The target is an archaeal ribonuclease P protein component 2, a subunit of the enzyme that trims precursor tRNAs.

Target sequence: MAKKPSKRLKPVLPSLKEKKRYLVFEIISKSKIKQAAKLPEIFLKAVKNFIGELGTAGMGFRYLKENYTADMQRGMIRVNHNYVNELKSSLALIKEIERQPAIVKSVGVSGIIKKAKQKYLKEGEK

The site is largely helical, with hydrophobic F50, I51, L54, A92 and L93 among polar residues such as N49, N85 and S89 and charged E86 and K88. A 65-residue minibinder meets it mainly through helices 1 and 3.

Starting binder: QSAEEAIIDFAKEFQAAKQSGKQSDFDAVFKKFENDKDVKAMARNLARGYGPDSKYRKLLLEFVQ

Predicted complex (target, then binder):
């Protein structure tokens, strides 16, 4: 019989105490996304489908709508540091958006929101 | 294979095994990633998202031992 390391529920909600990371995503699709305001719902559903409701709560998923750039189809999601890989994987499982094939990839991750913006969401770049 | 590629490949292959329902598909993905610490850390988080009676939770917990 295999013995697993003892895992305990944390004494406080992880999403309130954990270090944050800022993931910049890019949507690659043949046609531009028309209803970008629906992206948080699409992404959250993909996350829930991958890691479940409890895992989603631990992830600390927060869509930062003010950072979406329609020209590049890039945006930003805040996530707890220990759930970055789960977020990347959840987004990579998305196969279509608005009934067209789409790829949602991680462009970069930073612990500092200003650096994430500067590196991956450069203002005025075309 | 980079660590990010392994994480994403595991996620895709595990979800595909769920779709097929074949135990041999689960066995193949678990064997492929049996020595990957980052994949196993994600698998532990993934297992927590399944209910206590889920076969997927049981499979993942055995994998990460």
């Amino acid at each position: 019989m295999a013995k697993k390391p003892s895992k305990r529920l944390k004494p406080v909600l992880p999403s309130l105490k954990e270090k944050k990371r800022y993931l910049v995503f890019e949507i690659i699709s043949k046609s531009k996304i028309k209803q970008a305001a629906k992206l948080p719902e699409i992404f959250l559903k993909a996350v829930k489908n991958f890691i479940g409701e409890l895992g989603t709560a631990g992830m600390g998923f927060r869509y930062l709508k003010e950072n979406y750039t329609a020209d590049m189809q890039r945006g930003m999601i805040r996530v707890n540091h220990n759930y970055v890989n789960e977020l990347k994987s959840s987004l990579a499982l998305i196969k279509e958006i608005e009934r067209q094939p789409a790829i949602v990839k991680s462009v970069g991750v930073s612990g500092i929101i200003k650096k994430a913006k500067q590196k991956y969401l450069k203002e005025g770049e075309k | 294979q980079s660590a990010e590629e392994a994480i994403i490949d595991f996620a895709k292959e595990f979800q595909a095994a769920k779709q097929s329902g074949k135990q041999s598909d689960f066995d193949a993905v678990f064997k492929k990633f049996e020595n990957d610490k980052d994949v196993k850390a994600m698998a532990r988080n993934l297992a927590r998202g399944y209910g206590p009676d889920s076969k997927y939770r049981k499979l993942l917990l055995e994998f990460v031992q």

All structures and binding outcomes here are computed by a model, and none is measured. Each candidate carries mutations in the binder and is compared with the baseline, the best design so far.

We begin with K18->H and L46->T. K18, in helix 1, grazes target N49, while L46, in helix 3, rests against target F50 and I51. Is this pair a help, a hindrance, or neither?

Prediction: A large hindrance. H18 has no lasting contact, and T46 keeps target I51 but loses F50. A small polar side chain probably covers this hydrophobic patch poorly, though either mutation could be responsible.

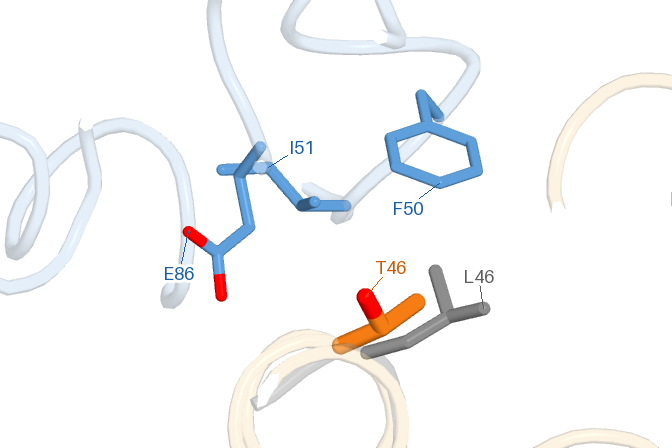
L46->T beside target F50, I51 and E86, with the old side chain gray, the new one orange and target residues blue. Each close-up shows one of several predicted models, with close polar atoms joined by dashes; only those that persist from model to model count as bonds in the text.

Q15, in helix 1, lies against target F50 and L93, and G49, in helix 3, brushes target I51, G52 and G55. How would Q15->M with G49->S change engagement?

Prediction: Engagement strengthens, and this becomes the baseline. M15 meets the same partners as glutamine, while S49 settles against target I51. Methionine may suit its hydrophobic neighbors, or serine may fill space that glycine left empty; this candidate cannot separate the two.

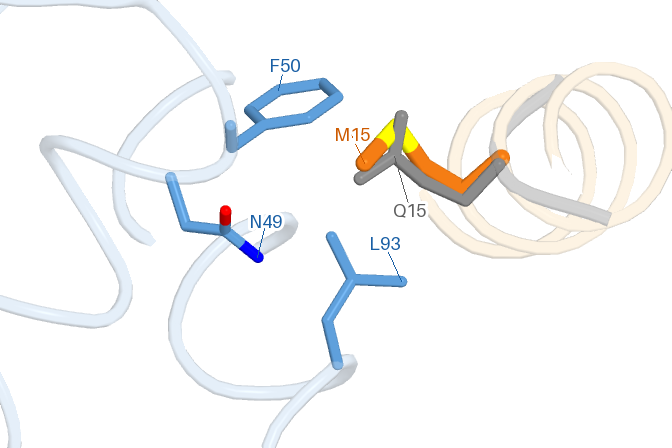
Q15->M with target N49, F50 and L93.

Return to L46, which touches target F50 and I51. Would L46->V alone make the binder bind any differently?

Prediction: Essentially no differently, so leucine stays. V46 keeps target F50 but gives up I51, and binder I7 gains a backbone hydrogen bond to target S89. A smaller hydrophobic residue seems tolerable here, perhaps because it still reaches F50.

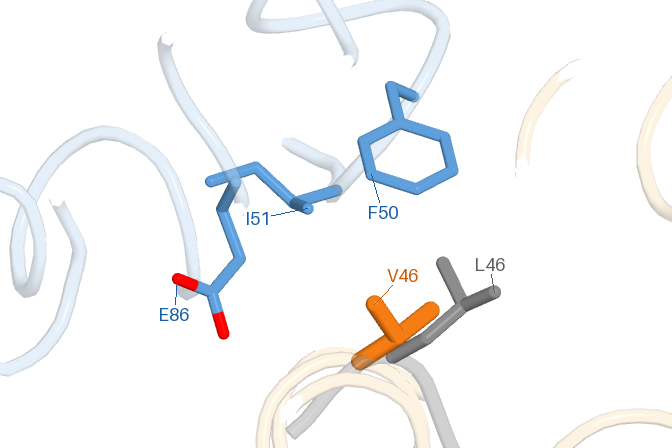
L46->V with target F50, I51 and E86.

A11, in helix 1, sits against target F50, and R48, in helix 3, only skims target L54. Suppose we introduce A11->P and R48->A: what happens to binding?

Prediction: Binding decreases sharply. P11 touches target F50 and S89, the I7 backbone again bonds to S89, and A48 has no stable partner. The contacts do not explain the drop. Proline lacks the backbone NH that a helix needs, making it the likelier, though unproven, cause.

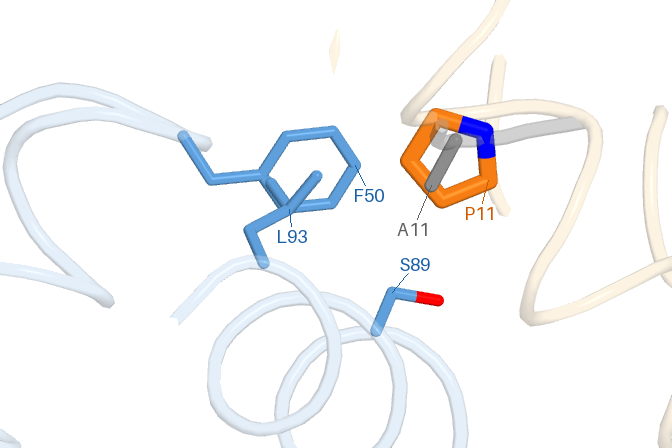
A11->P with target F50, S89 and L93.

E4, near the start of helix 1, leans on target K88 and forms a salt bridge with it. What is the verdict on E4->F?

Prediction: Strongly detrimental. F4 still lies against K88, but the salt bridge is gone. Contact with the lysine apparently cannot make up for losing the opposite charge.

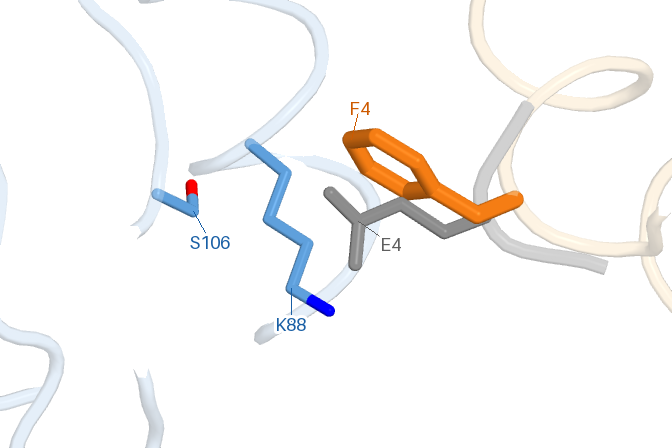
E4->F with target K88 and S106.

D9, in helix 1, has no regular contact with the target, while M42, in helix 3, nestles against target F50, N85 and E86. Should we expect D9->E with M42->F to boost binding?

Prediction: Yes, a boost is likely, and both mutations enter the baseline. E9 remains out of contact, and F42 keeps methionine's partners. Binder K18 gains a hydrogen bond to the target F50 backbone, S49 bonds backbone to backbone with target G55, and binder Y50 meets target I51, while N45 loses its bond to target E86. The rigid ring may seat helix 3 better, although glutamate could also help by stabilizing helix 1.

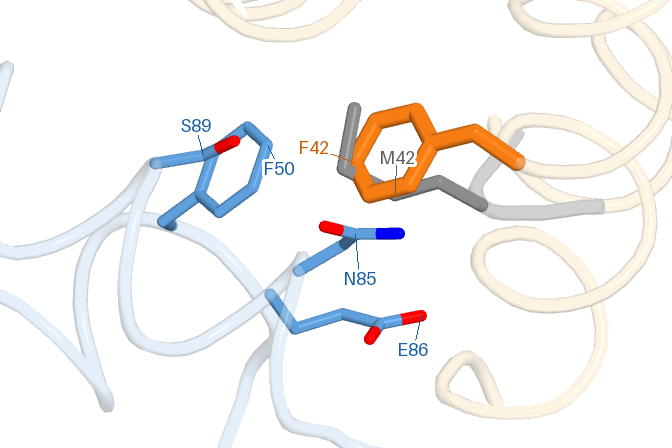
M42->F with target F50, N85, E86 and S89.

F42 now spans target F50, N85 and E86. Would you call F42->T a help, a hindrance, or neither?

Prediction: A major hindrance. T42 reaches only E86. Binder N45 and S49 gain hydrogen bonds, but K18 loses its bond to target F50 and binder Y50 leaves target I51. This single mutation shows that position 42 matters, probably because it needs hydrophobic bulk to reach F50.

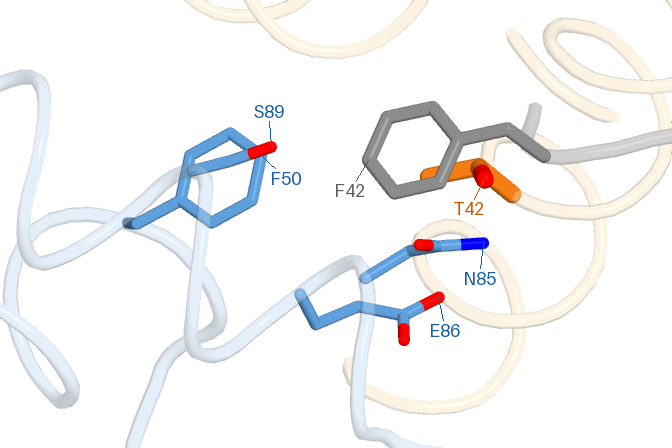
F42->T with target F50, N85, E86 and S89.

In the baseline, M15 touches target N49, F50 and L93, and S49 touches target I51 while bonding to the G55 backbone. How would M15->I with S49->R affect engagement?

Prediction: It weakens greatly. I15 loses target N49. R49 keeps serine's contacts and adds target Y83, a hydrogen bond to the N82 backbone and a salt bridge with E86. The extra contacts do not explain the decline: arginine may be costly to accommodate, or branched isoleucine may fit poorly.

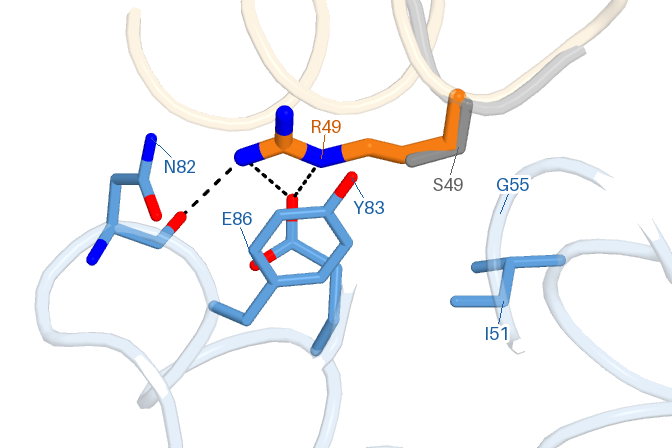
S49->R with target I51, G55, N82, Y83 and E86.

A11 faces target F50. Binder Y50, in the loop after helix 3, touches target I51 and hydrogen-bonds to the F50 backbone. Would A11->M with Y50->W alter binding?

Prediction: Yes, binding is much weaker, and the model cannot place the binder reliably. Methionine may crowd a space sized for alanine, and tryptophan lacks tyrosine's hydroxyl. With no trustworthy pose, both explanations are tentative.

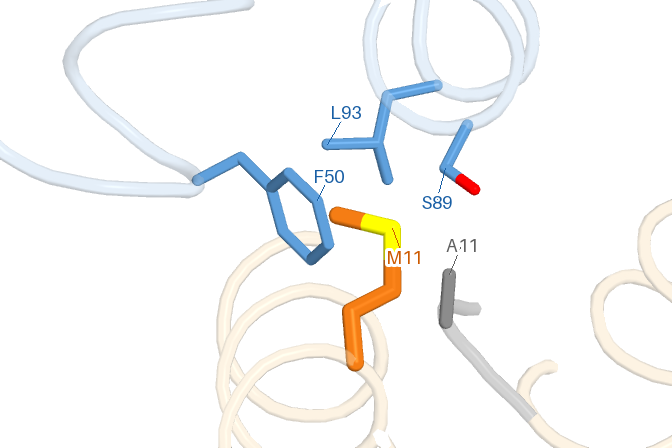
A11->M with target F50, S89 and L93.

E4 pairs with target K88, and S49 sits by target I51 and G55. If we make E4->Q and S49->V, what happens to binding?

Prediction: It falls steeply, again with no dependable pose. Glutamine removes the charge facing K88, and branched valine may be awkward where the backbones approach closely. We cannot apportion the loss from this pair alone.

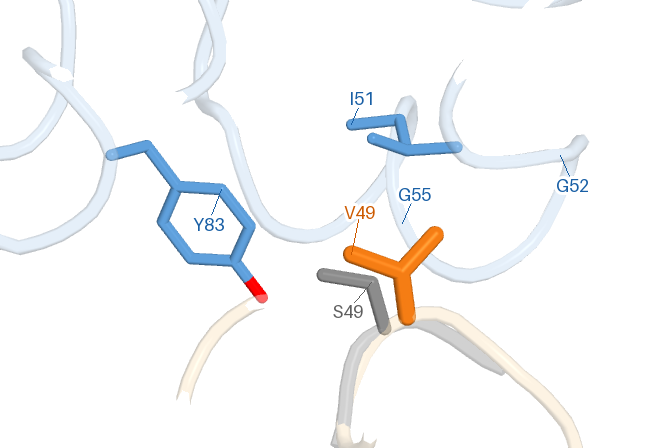
S49->V, laid onto the earlier design's pose, with target I51, G52, G55 and Y83.

M15 contacts target N49, F50 and L93, and F42 contacts target F50, N85 and E86. Your verdict on M15->E with F42->L?

Prediction: Highly detrimental. E15 retains only L93, and L42 only E86. Binder N45 regains its bond to E86, but K18, S49 and Y50 lose their bonds to the target backbone. Both mutated positions let go of target F50, which plausibly loosens the whole interface.

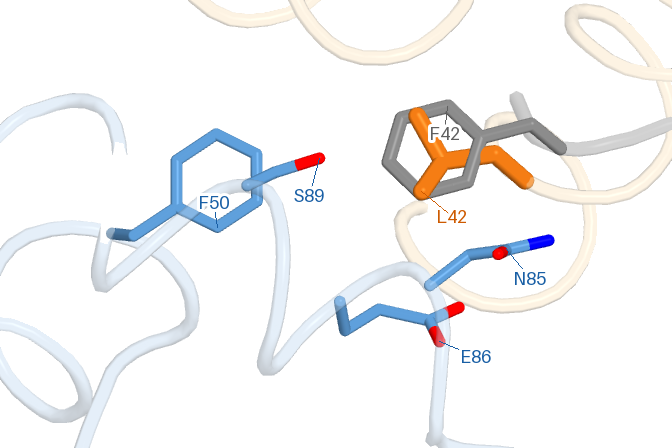
F42->L with target F50, N85, E86 and S89.

I7, in helix 1, rests on target N85, and G51, in the binder's loop, just reaches target L54. Should we expect a boost from I7->L with G51->M?

Prediction: No, expect about the same binding, so neither is kept. L7 still meets N85, and M51 now lies against L54. S49 gains a hydrogen bond to the target I51 backbone, while K18 loses its bond to target F50. These positions may be permissive, or gains and losses may cancel.

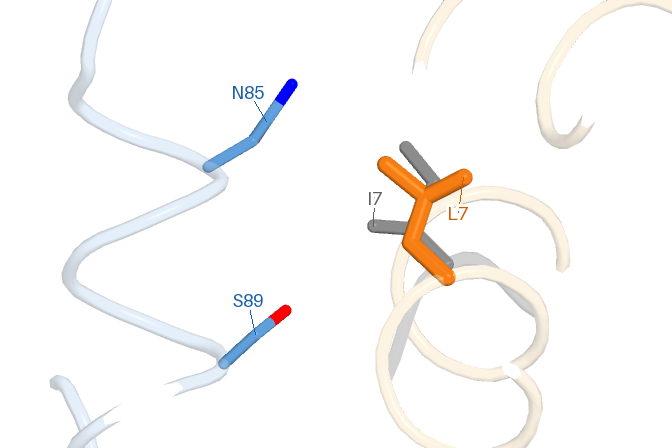
I7->L with target N85 and S89.

Consider E4 and its salt bridge to target K88 again. Does E4->Q by itself help, hinder, or do neither?

Prediction: It hinders. Q4 keeps the contact with K88, but a neutral hydrogen bond replaces the salt bridge. As the shape hardly changes, charge is the likely reason. That remaining bond may explain why the loss is milder than with phenylalanine, and the steeper fall alongside S49->V suggests that valine added its own cost.

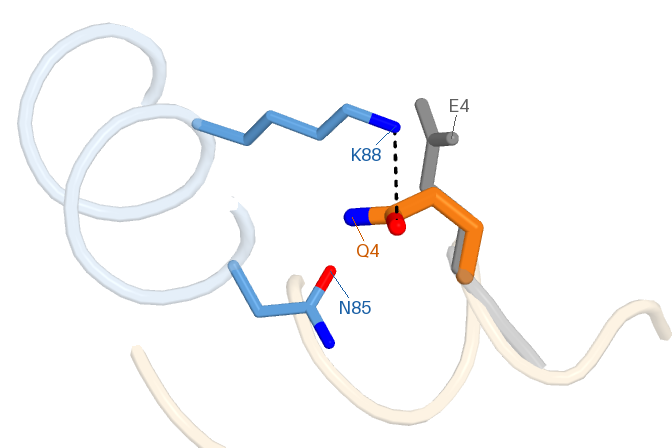
E4->Q with target N85 and K88.

A11 and F42 both touch target F50, with F42 also meeting N85 and E86. How would A11->R with F42->D change engagement?

Prediction: It weakens severely, and no convincing pose emerges. Both mutations put charge beside an aromatic ring; arginine may also be too large, and aspartate may repel target E86.

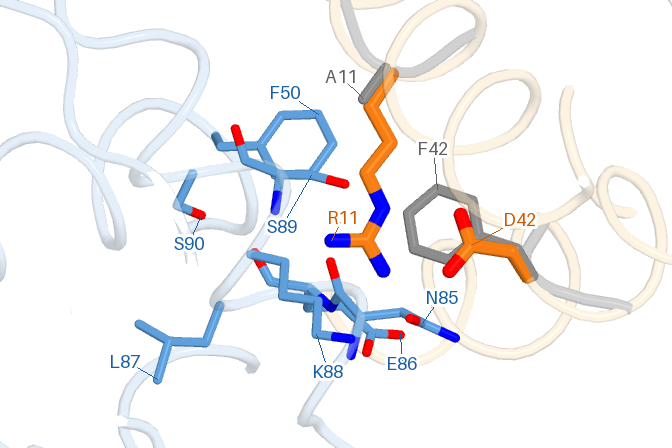
A11->R and F42->D, laid onto the earlier design's pose, with target F50, N85, E86, L87, K88, S89 and S90.

F42 covers target F50, N85 and E86, and L46, a helical turn away, covers target F50 and I51. Would F42->L with L46->A bind any differently?

Prediction: Yes, far more weakly. This time L42 keeps phenylalanine's partners, but A46 loses F50 and scarcely reaches I51. Hydrogen bonds rearrange around binder N45 and S49, K18 loses its bond, and binder Y50 leaves target I51. Shrinking both side chains probably leaves the hydrophobic patch underfilled.

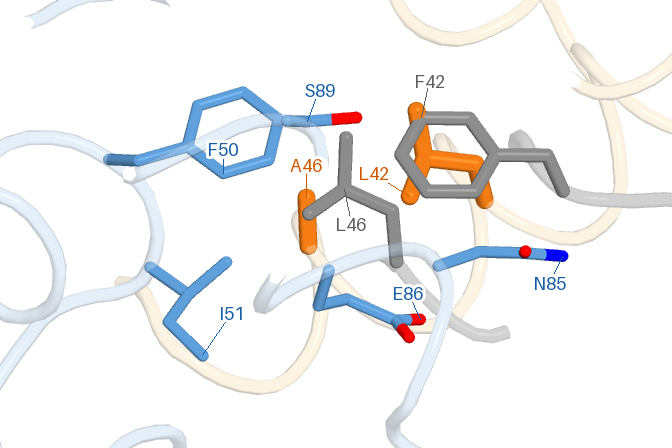
F42->L and L46->A with target F50, I51, N85, E86 and S89.

M15 lies against target N49, F50 and L93. Suppose we restore the starting residue with M15->Q: what happens to binding?

Prediction: Binding increases, and this becomes the baseline. Q15 keeps F50 and L93 and hydrogen-bonds to the target N49 backbone, which methionine's side chain cannot do. The earlier gain from Q15->M with G49->S may therefore have come from serine, though the surrounding sequence has since changed.

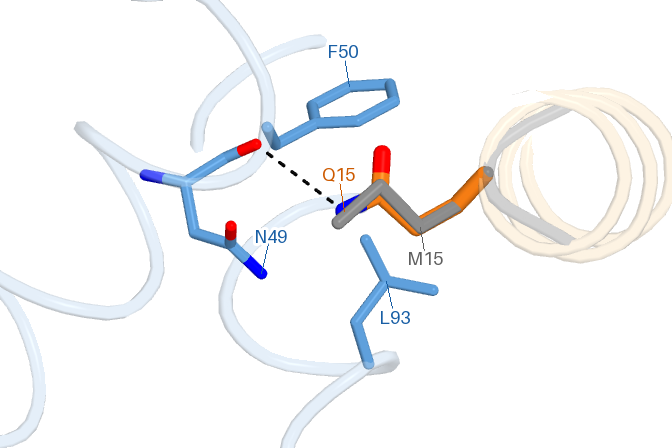
M15->Q with target N49, F50 and L93.

That candidate is the best overall. It differs from the start by D9->E, M42->F and G49->S, has a confidently modelled interface, and is predicted to bind far better.

Final binder: QSAEEAIIEFAKEFQAAKQSGKQSDFDAVFKKFENDKDVKAFARNLARSYGPDSKYRKLLLEFVQ

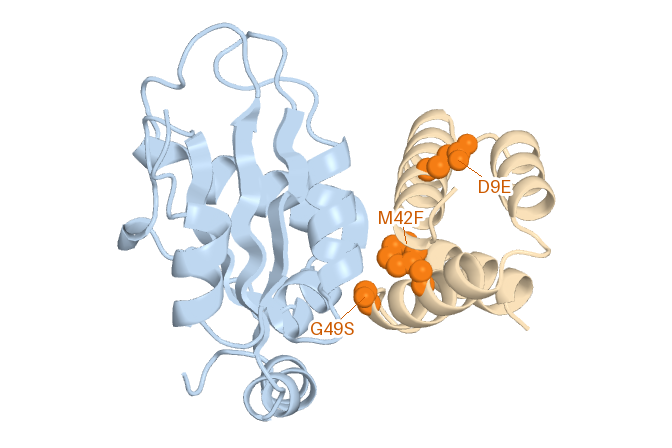
The final complex, with the target pale blue, the binder pale orange and side chains that differ from the start as orange spheres.

So what does this target want? The predictions favor a snug enclosure of target F50: small A11, aromatic F42, and leucine or valine at 46. Around it they favor Q15, which combines packing with a hydrogen bond, a negative charge at 4 facing target K88, and small S49 near target G55. Binder K18 and Y50 add bonds to the target backbone, while I7, I8 and K12 cover target N85, A92 and L93.

The predictions argue against neutralizing position 4 or putting threonine at 42. Less certainly, since these mutations came in pairs, they disfavor proline or bulk at 11, isoleucine or glutamate at 15, leucine or aspartate at 42, threonine or alanine at 46, and arginine or valine at 49. Extra contacts alone do not ensure better predicted binding; the favored designs keep target F50 well covered and K88 paired with an opposite charge.